User: The target is the aspartate carbamoyltransferase regulatory chain, UniProt Q9YBD5.

Target sequence: MEGEGLLVRKIRSGVVIDHIPPGRAFTMLKALGLLPPRGYRWRIAVVINAESSKLGRKDILKIEGYKPRQRDLEVLGIIAPGATFNVIEDYKVVEKVKLKLPEESQGVLRCPNPTCITRKEREKAVSKMVLVSQDPPAYRCVYCGTTVMGDEIHDLISP

Starting nanobody sequence: EVQLVESGGGVVQPGGSLRLSCAASGYFFSFVAMSWVRQAPGKGPEWVSSIYSSGGETIYADSVKGRFTISRDNSKNTLYLQMNSLRPEDTALYYCAKDFFSWEKHDRSSQGTLVTVSS

Predicted starting complex, target first:
């Protein structure tokens, strides 16, 4: 009931992501393909700028009926490392995962450099980005060496 | 429905300046990186510049570095391209595109704005 019991009701099944750094809940919805109009099939509750004993302030995301894919945890870890991913069944948390920056991303983070071999459709090369800093988060393309850091990493997530 | 409407093109002399605008609607502009692309007559599309969703980082094609500046105003859902020191080879149809990646698609939803640099 921490921080949520008064704002939105509990969900029977799905996902609750807690301890999201403030301002990133909608970035998560975009990256998961859940923003309107595409997201209309899901019952989604978003709490913005709630009080958090852990962070001072946080966002919270509840997605009723959502069944996460393995790729979803990688995507969410890129956006909000340290956030708490809760799987809910029968109104109870059945699994709890702390999101982390992946050490490498293959096919999920795309290279922003238009001259990179991974941007040439004929070459069929899959992007590979490797973590080079945890704080601030930073990734480097293994093919062309382009580095991206901070919130700008979020623009490179494949849909 | 996503709509991108470009404006600000025209005829200028070499060395002149123009400022292009791209008005965006139908999506969350402030969460999406944007690009400028140009297409000269008889040629394929050429990437010009991109800007991250925050507006903090920008990247440029070598042919325009130092002369063109991309910017965005997320409160107005508008993307800009300031073009200085224009050259005849900058003559092209200019259009904006979502993100770093979608400009390579053939199916454009916008008409673009024409820039002609001639004496």
């Amino acid at each position: 009931m921490e921080g949520e019991g008064l704002l939105v009701r509990k969900i029977r099944s799905g996902v609750v992501i807690d301890h999201i750094p403030p301002g990133r809940a909608f970035t998560m919805l975009k990256a998961l393909g859940l923003l309107p109009p595409r997201g209309y099939r899901w019952r989604i509750a978003v709490v913005i700028n709630a009080e958090s004993s852990k962070l001072g302030r946080k966002d919270i995301l509840k997605i009723e009926g959502y069944k996460p894919r393995q790729r979803d945890l990688e995507v969410l870890g890129i956006i909000a490392p340290g956030a708490t991913f809760n799987v809910i069944e029968d109104y109870k948390v059945v699994e709890k995962v702390k999101l982390k920056l992946p050490e490498e991303s293959q096919g999920v983070l795309r290279c922003p450099n238009p001259t990179c071999i991974t941007r040439k459709e004929r070459e069929k090369a899959v992007s590979k980005m490797v973590l080079v800093s945890q704080d601030p988060p930073a990734y480097r393309c293994v093919y062309c060496g382009t580095t991206v850091m901070g919130d700008e990493i979020h623009d490179l997530i494949s849909p | 429905e996503v709509q991108l409407v470009e404006s600000g093109g025209g005829v200028v002399q070499p060395g002149g300046s123009l400022r292009l605008s791209c008005a965006a609607s139908g999506y969350f502009f402030s969460f999406v990186a944007m690009s400028w692309v140009r297409q000269a007559p008889g040629k394929g599309p050429e990437w010009v510049s991109s800007i991250y969703s925050s507006g903090g980082e920008t990247i440029y094609a070598d042919s325009v570095k130092g002369r063109f500046t991309i910017s965005r105003d997320n409160s107005k859902n508008t993307l800009y391209l300031q073009m200085n020191s224009l050259r005849p080879e900058d003559t092209a149809l200019y259009y904006c595109a979502k993100d770093f990646f979608s400009w390579e698609k053939h199916d454009r939803s916008s008409q673009g704005t024409l820039v002609t640099v001639s004496s």

All structures, and all gains or losses in binding, are computed rather than measured.

Is the F31E+F101D variant worse at binding the target than the starting design?

Advisor: Yes, it is predicted to be far worse. The binder's F31 rests against the target's F26 and K30, and its F101 against the target's R110, R119 and L156. With acids in place of both rings, no reliable pose emerges. Nearby positive charges apparently cannot make up for the lost nonpolar packing. The start remains the running best.

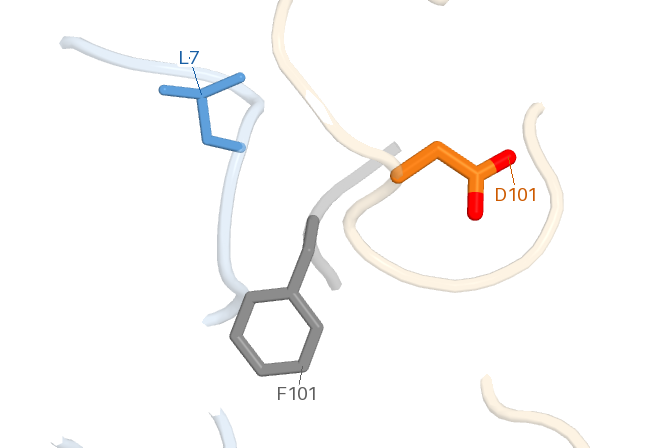
F101D near target L7, with the old binder laid onto the new pose; old side chains are gray, new ones orange and target residues blue. In every panel, a dashed line is a polar contact in that particular model; the discussion ignores those that don't recur across predictions.

User: What does F28Y+F31N do to affinity for the target?

Advisor: It sharply reduces predicted affinity. Binder F28 lies against target L35, near the patch that binder F31 covers. The variant adds a hydroxyl to one ring and swaps the other for a small amide, and its placement becomes uncertain. This surface probably prefers hydrophobic partners.

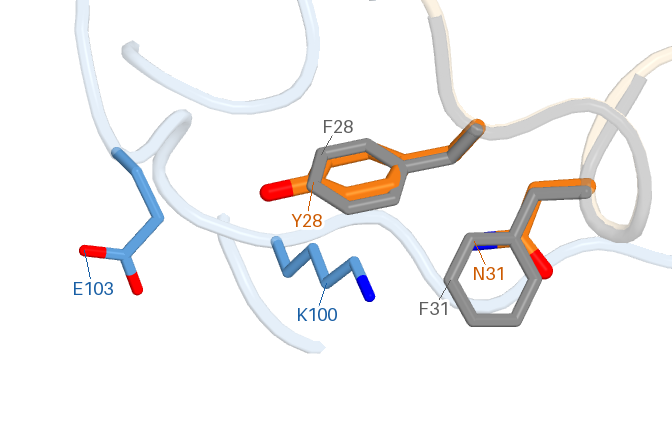
F28Y+F31N with target K100 and E103, the old binder overlaid on the new pose.

User: Is F28W+F31L likely to make the binder stickier?

Advisor: Yes, it is predicted to be stickier, and becomes the running best. Binder W28 keeps the contact with target L35, and binder L31 still meets target F26 and K30. Both positions stay hydrophobic, one growing and the other shrinking. That may improve the fit, but neither substitution can be credited alone.

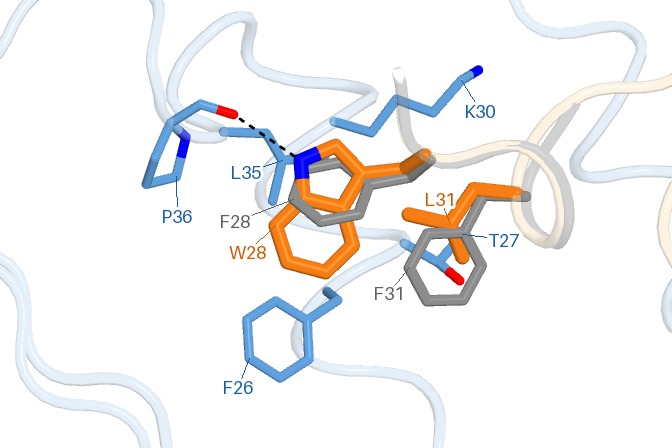
F28W+F31L beside target F26, T27, K30, L35 and P36.

User: Predict the direction in which W28F+A33S shifts affinity.

Advisor: Downward; predicted affinity drops steeply. In the running best, W28 touches target L35 and A33 sits against target D155, whereas the variant has no dependable pose. Serine's hydroxyl may fit poorly where alanine lies close to the target, though the smaller ring at 28 could also contribute.

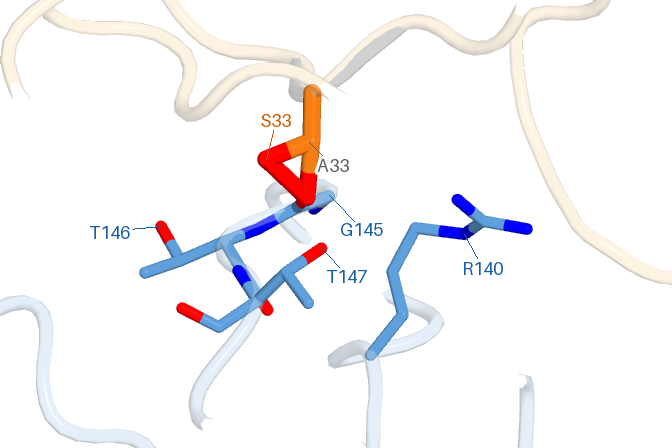
A33S with target R140, G145, T146 and T147, the old binder overlaid on the new pose.

User: Does W28F+A33G weaken binding?

Advisor: Yes, greatly, according to the prediction. Again the binder cannot be placed with confidence. Glycine removes the methyl group that meets target D155 and loosens the backbone. Alanine may be just the size for this spot, but both of its replacements come with W28F, so that remains an inference.

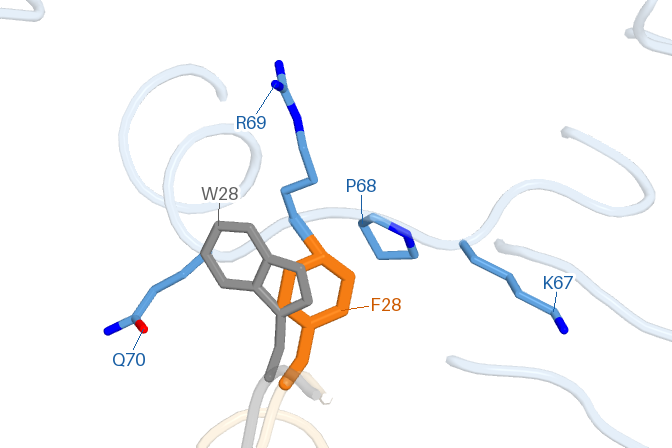
W28F with target K67, P68, R69 and Q70, the old binder overlaid on the new pose.

User: Is W28F+Y52S worse at binding than the running best?

Advisor: Yes, it is computed to be much worse. Binder Y52 spreads across target V148, E152 and D155, a surface that serine is too short to cover. Losing the ring is a plausible cause, but W28F is present too, and there is no trustworthy pose to examine.

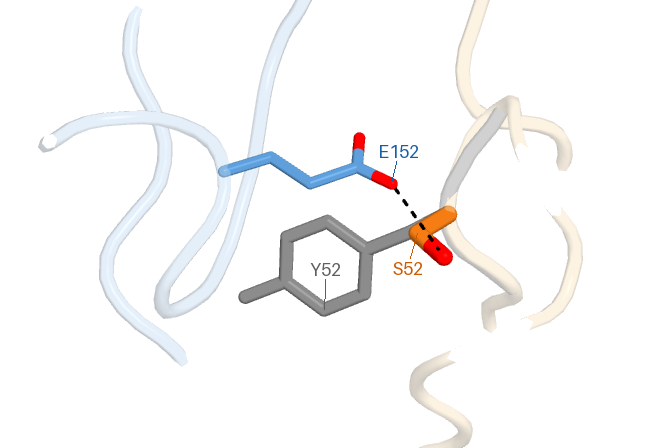
Y52S with target E152, the old binder overlaid on the new pose.

User: What does G56H do to affinity?

Advisor: It raises predicted affinity by a large margin, and joins F28W+F31L in the running best. Binder position 56 only grazes target E152, whether as glycine or histidine, so the contacts do not explain the gain. Replacing a flexible glycine might steady the loop.

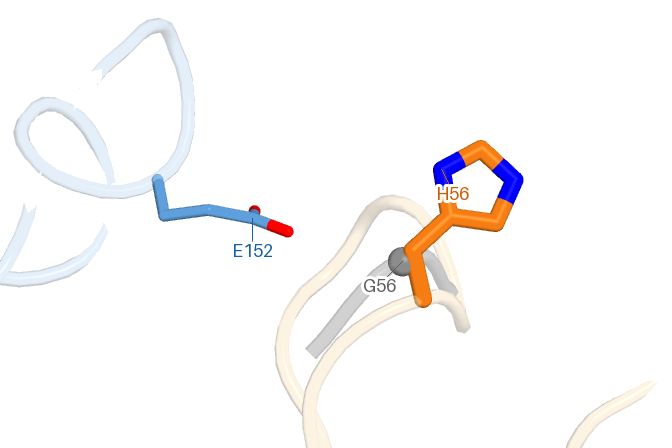
G56H beside target E152.

User: Is Y52F likely to make the binder stickier?

Advisor: No, predicted binding is about the same, so the running best keeps Y52. Either ring lies against target V148, E152 and D155, which suggests that the hydroxyl adds little. Among the shifts elsewhere, binder W28 trades a hydrogen bond to the backbone of target P36 for packing against that residue.

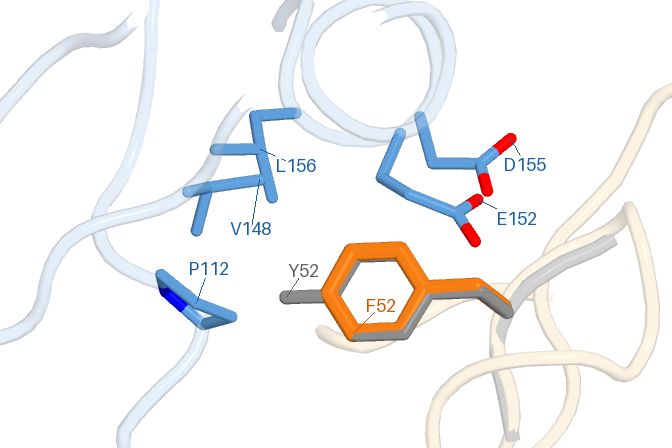
Y52F among target P112, V148, E152, D155 and L156.

User: Which way does S53Y+E57Q shift affinity?

Advisor: Downward; a large drop is predicted. Binder S53 hydrogen-bonds to target D155 through both backbone and side chain, while binder E57 sits close to the like-charged target E152. The variant yields no reliable pose. Glutamine should ease that repulsion, so suspicion falls on a bulky tyrosine disrupting the serine's bonds, although the trial does not isolate it.

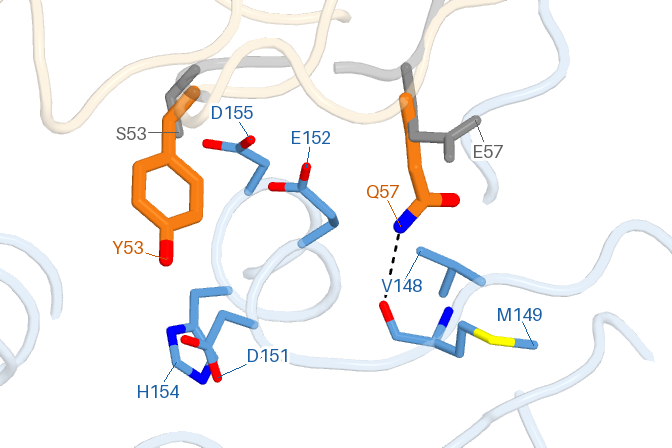
S53Y+E57Q with target V148, D151, E152, H154 and D155.

User: Does E57L+F101E weaken binding?

Advisor: Yes, modelled binding is far weaker. Binder L57 still touches target E152, now without the charge conflict. Binder E101 forms a salt bridge with target R110 but gives up the ring's packing against target R119 and L156. Binder E104 also loses its salt bridges to both arginines, and binder F100 leaves target P112. These losses probably outweigh any relief at 57.

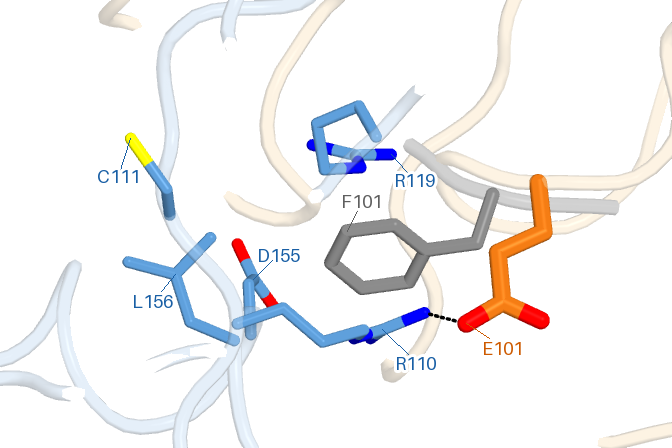
F101E with target R110, C111, R119, D155 and L156.

User: Is E57R+I59M worse at binding than the running best?

Advisor: No, it is predicted to be better, and both substitutions carry forward. Binder R57 replaces the repulsion from target E152 with a salt bridge, and hydrogen-bonds to the backbone of target T147. Binder M59 settles against target P112, which isoleucine only brushed. Binder S54 loses its hydrogen bond to target E152, but the matched charge and added packing together seem to more than compensate.

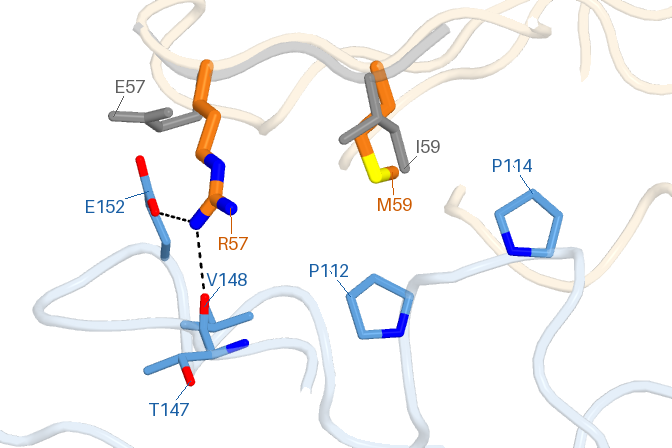
E57R+I59M with target P112, P114, T147, V148 and E152.

User: What does F101M do to affinity?

Advisor: It greatly reduces predicted affinity. Binder M101 touches target P114 and makes a backbone hydrogen bond to target R119, but the ring's packing against target R110, R119 and L156 is gone. Binder F100 also loses target P112, and binder R57 its bond to target T147. Being hydrophobic seems insufficient here; a flat, rigid ring may matter.

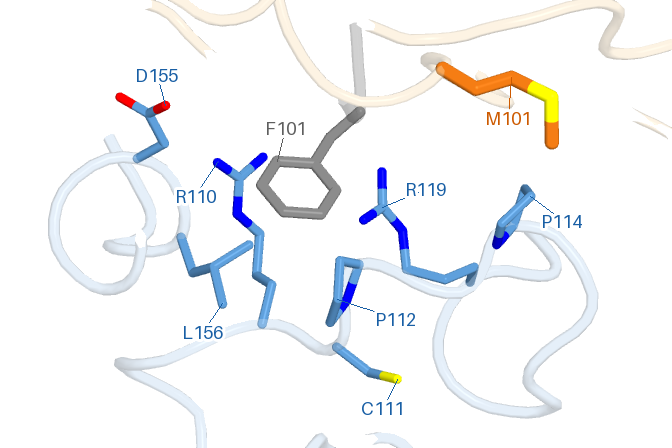
F101M with target R110, P112, P114, R119 and L156.

User: Is F101W likely to make the binder stickier?

Advisor: Yes, slightly stickier in the prediction, and it becomes the running best. Binder W101 retains the contacts with target R110, R119 and L156, reaches target S158, and hydrogen-bonds to the backbone of target C111. Its indole offers a broader face and an NH donor that phenylalanine lacks, which may account for the small gain.

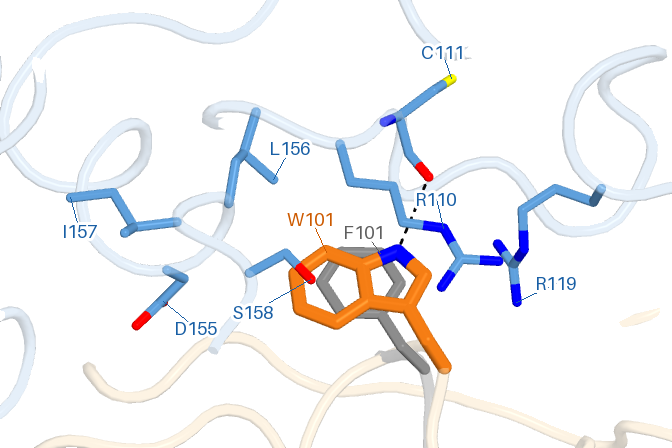
F101W with target R110, C111, R119, L156 and S158.

User: Predict the direction in which W101Y+W103E shifts affinity.

Advisor: Downward; affinity is expected to fall a long way. Binder Y101 makes a backbone hydrogen bond to target R119 but reproduces none of tryptophan's packing. Binder W103 only skims target R119, and its replacement finds no lasting partner. Binder F100 also loses its hold on target P112 and R119. Tyrosine may suit the site poorly, or the new acid may rearrange the loop; the trial cannot separate the two.

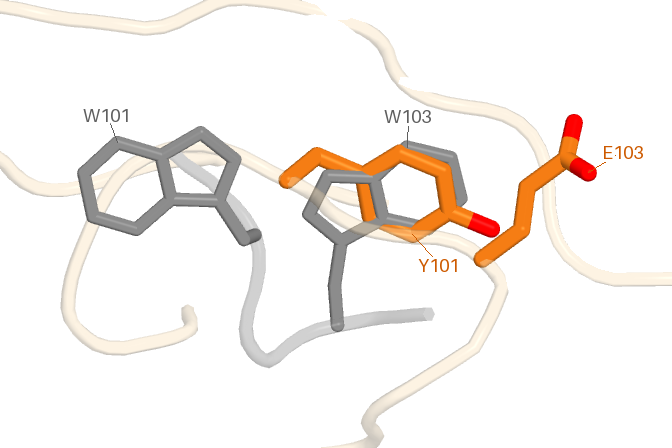
W101Y+W103E, the old binder overlaid on the new pose, with no target residue near enough to draw.

User: Does W101E weaken binding?

Advisor: Yes, predicted binding is much weaker. The indole's packing and its bond to target C111 disappear, leaving binder E101 with a backbone hydrogen bond to target R119. Binder D99 gains a salt bridge to target R110, while binder E104 loses its own to target R119. With the acid tested alone, the likely lesson is that this site needs a broad ring more than an opposite charge, despite its arginines.

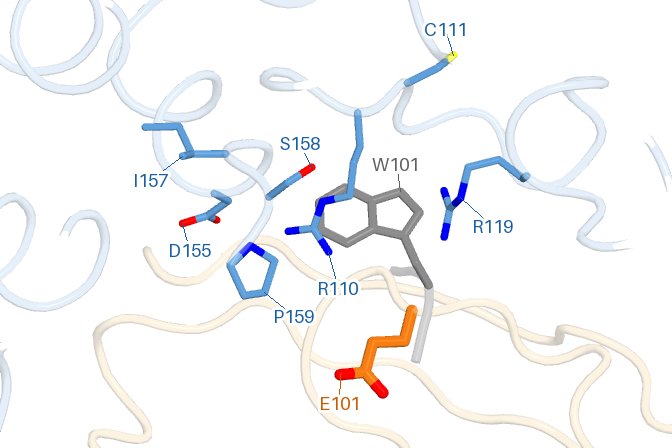
W101E with target R110, C111, R119, D155 and S158.

User: Is S53H+W101M worse at binding than the running best?

Advisor: Yes, it is predicted to be far worse. Binder H53 preserves the hydrogen bonds to target D155 and adds contact with target D151. Binder M101 lies against target R110, C111, R119 and L156, but lacks tryptophan's hydrogen bond and its reach to target S158. Binder W28 also loses target F26, and binder E104 its salt bridge to target R119. Methionine's earlier result points to position 101, though histidine may share the blame.

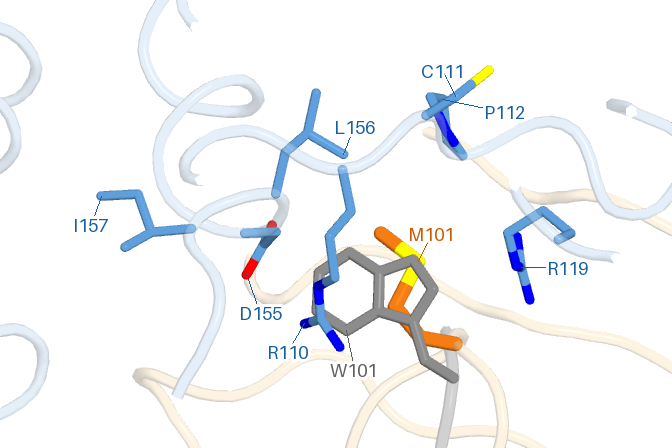
W101M with target R110, C111, P112, R119 and L156.

User: Which design ranks highest overall?

Advisor: The one carrying F28W+F31L+G56H+E57R+I59M+F101W. It is predicted to bind far better than the start, with a confidently modelled interface.

Final sequence: EVQLVESGGGVVQPGGSLRLSCAASGYWFSLVAMSWVRQAPGKGPEWVSSIYSSGHRTMYADSVKGRFTISRDNSKNTLYLQMNSLRPEDTALYYCAKDFWSWEKHDRSSQGTLVTVSS

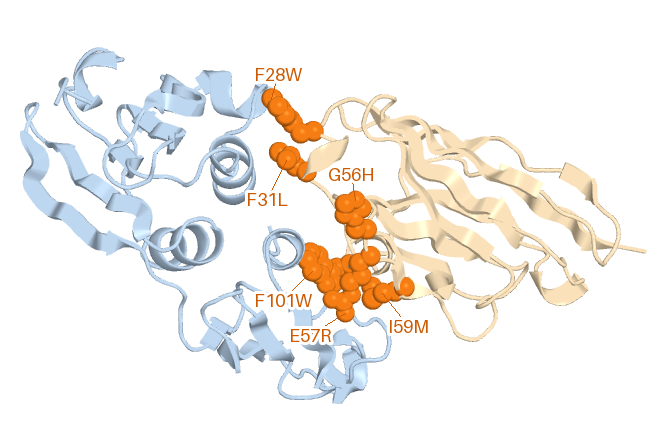
The whole final complex, with the target pale blue, the binder pale orange and side chains that differ from the start as orange spheres.

User: What does this target want from a binder?

Advisor: The predictions favor a large, hydrophobic aromatic at binder 101, against target R110, R119 and L156, with tryptophan slightly ahead of phenylalanine. Nearby, binder F100 covers target P112 and L156, binder E104 pairs with the arginines, and binder W47 meets target P114, although none of these three is varied.

They also favor hydrophobic residues at binder 28 and 31, best seen as tryptophan with leucine, over target F26, K30 and L35. Along the target's helical E152 and D155, the preferred binder has alanine at 33, tyrosine or phenylalanine at 52, and a small hydrogen-bonding serine at 53. Arginine at 57 and methionine at 59 help as a pair, facing target E152 and P112. Histidine at binder 56 is strongly favored, for reasons the contacts leave open.

The predictions argue most directly against glutamate or methionine at 101. From paired substitutions only, they also discourage polar residues at 31, serine or glycine at 33, loss of the ring at 52, bulk at 53, and tyrosine at 101 combined with an acid at 103.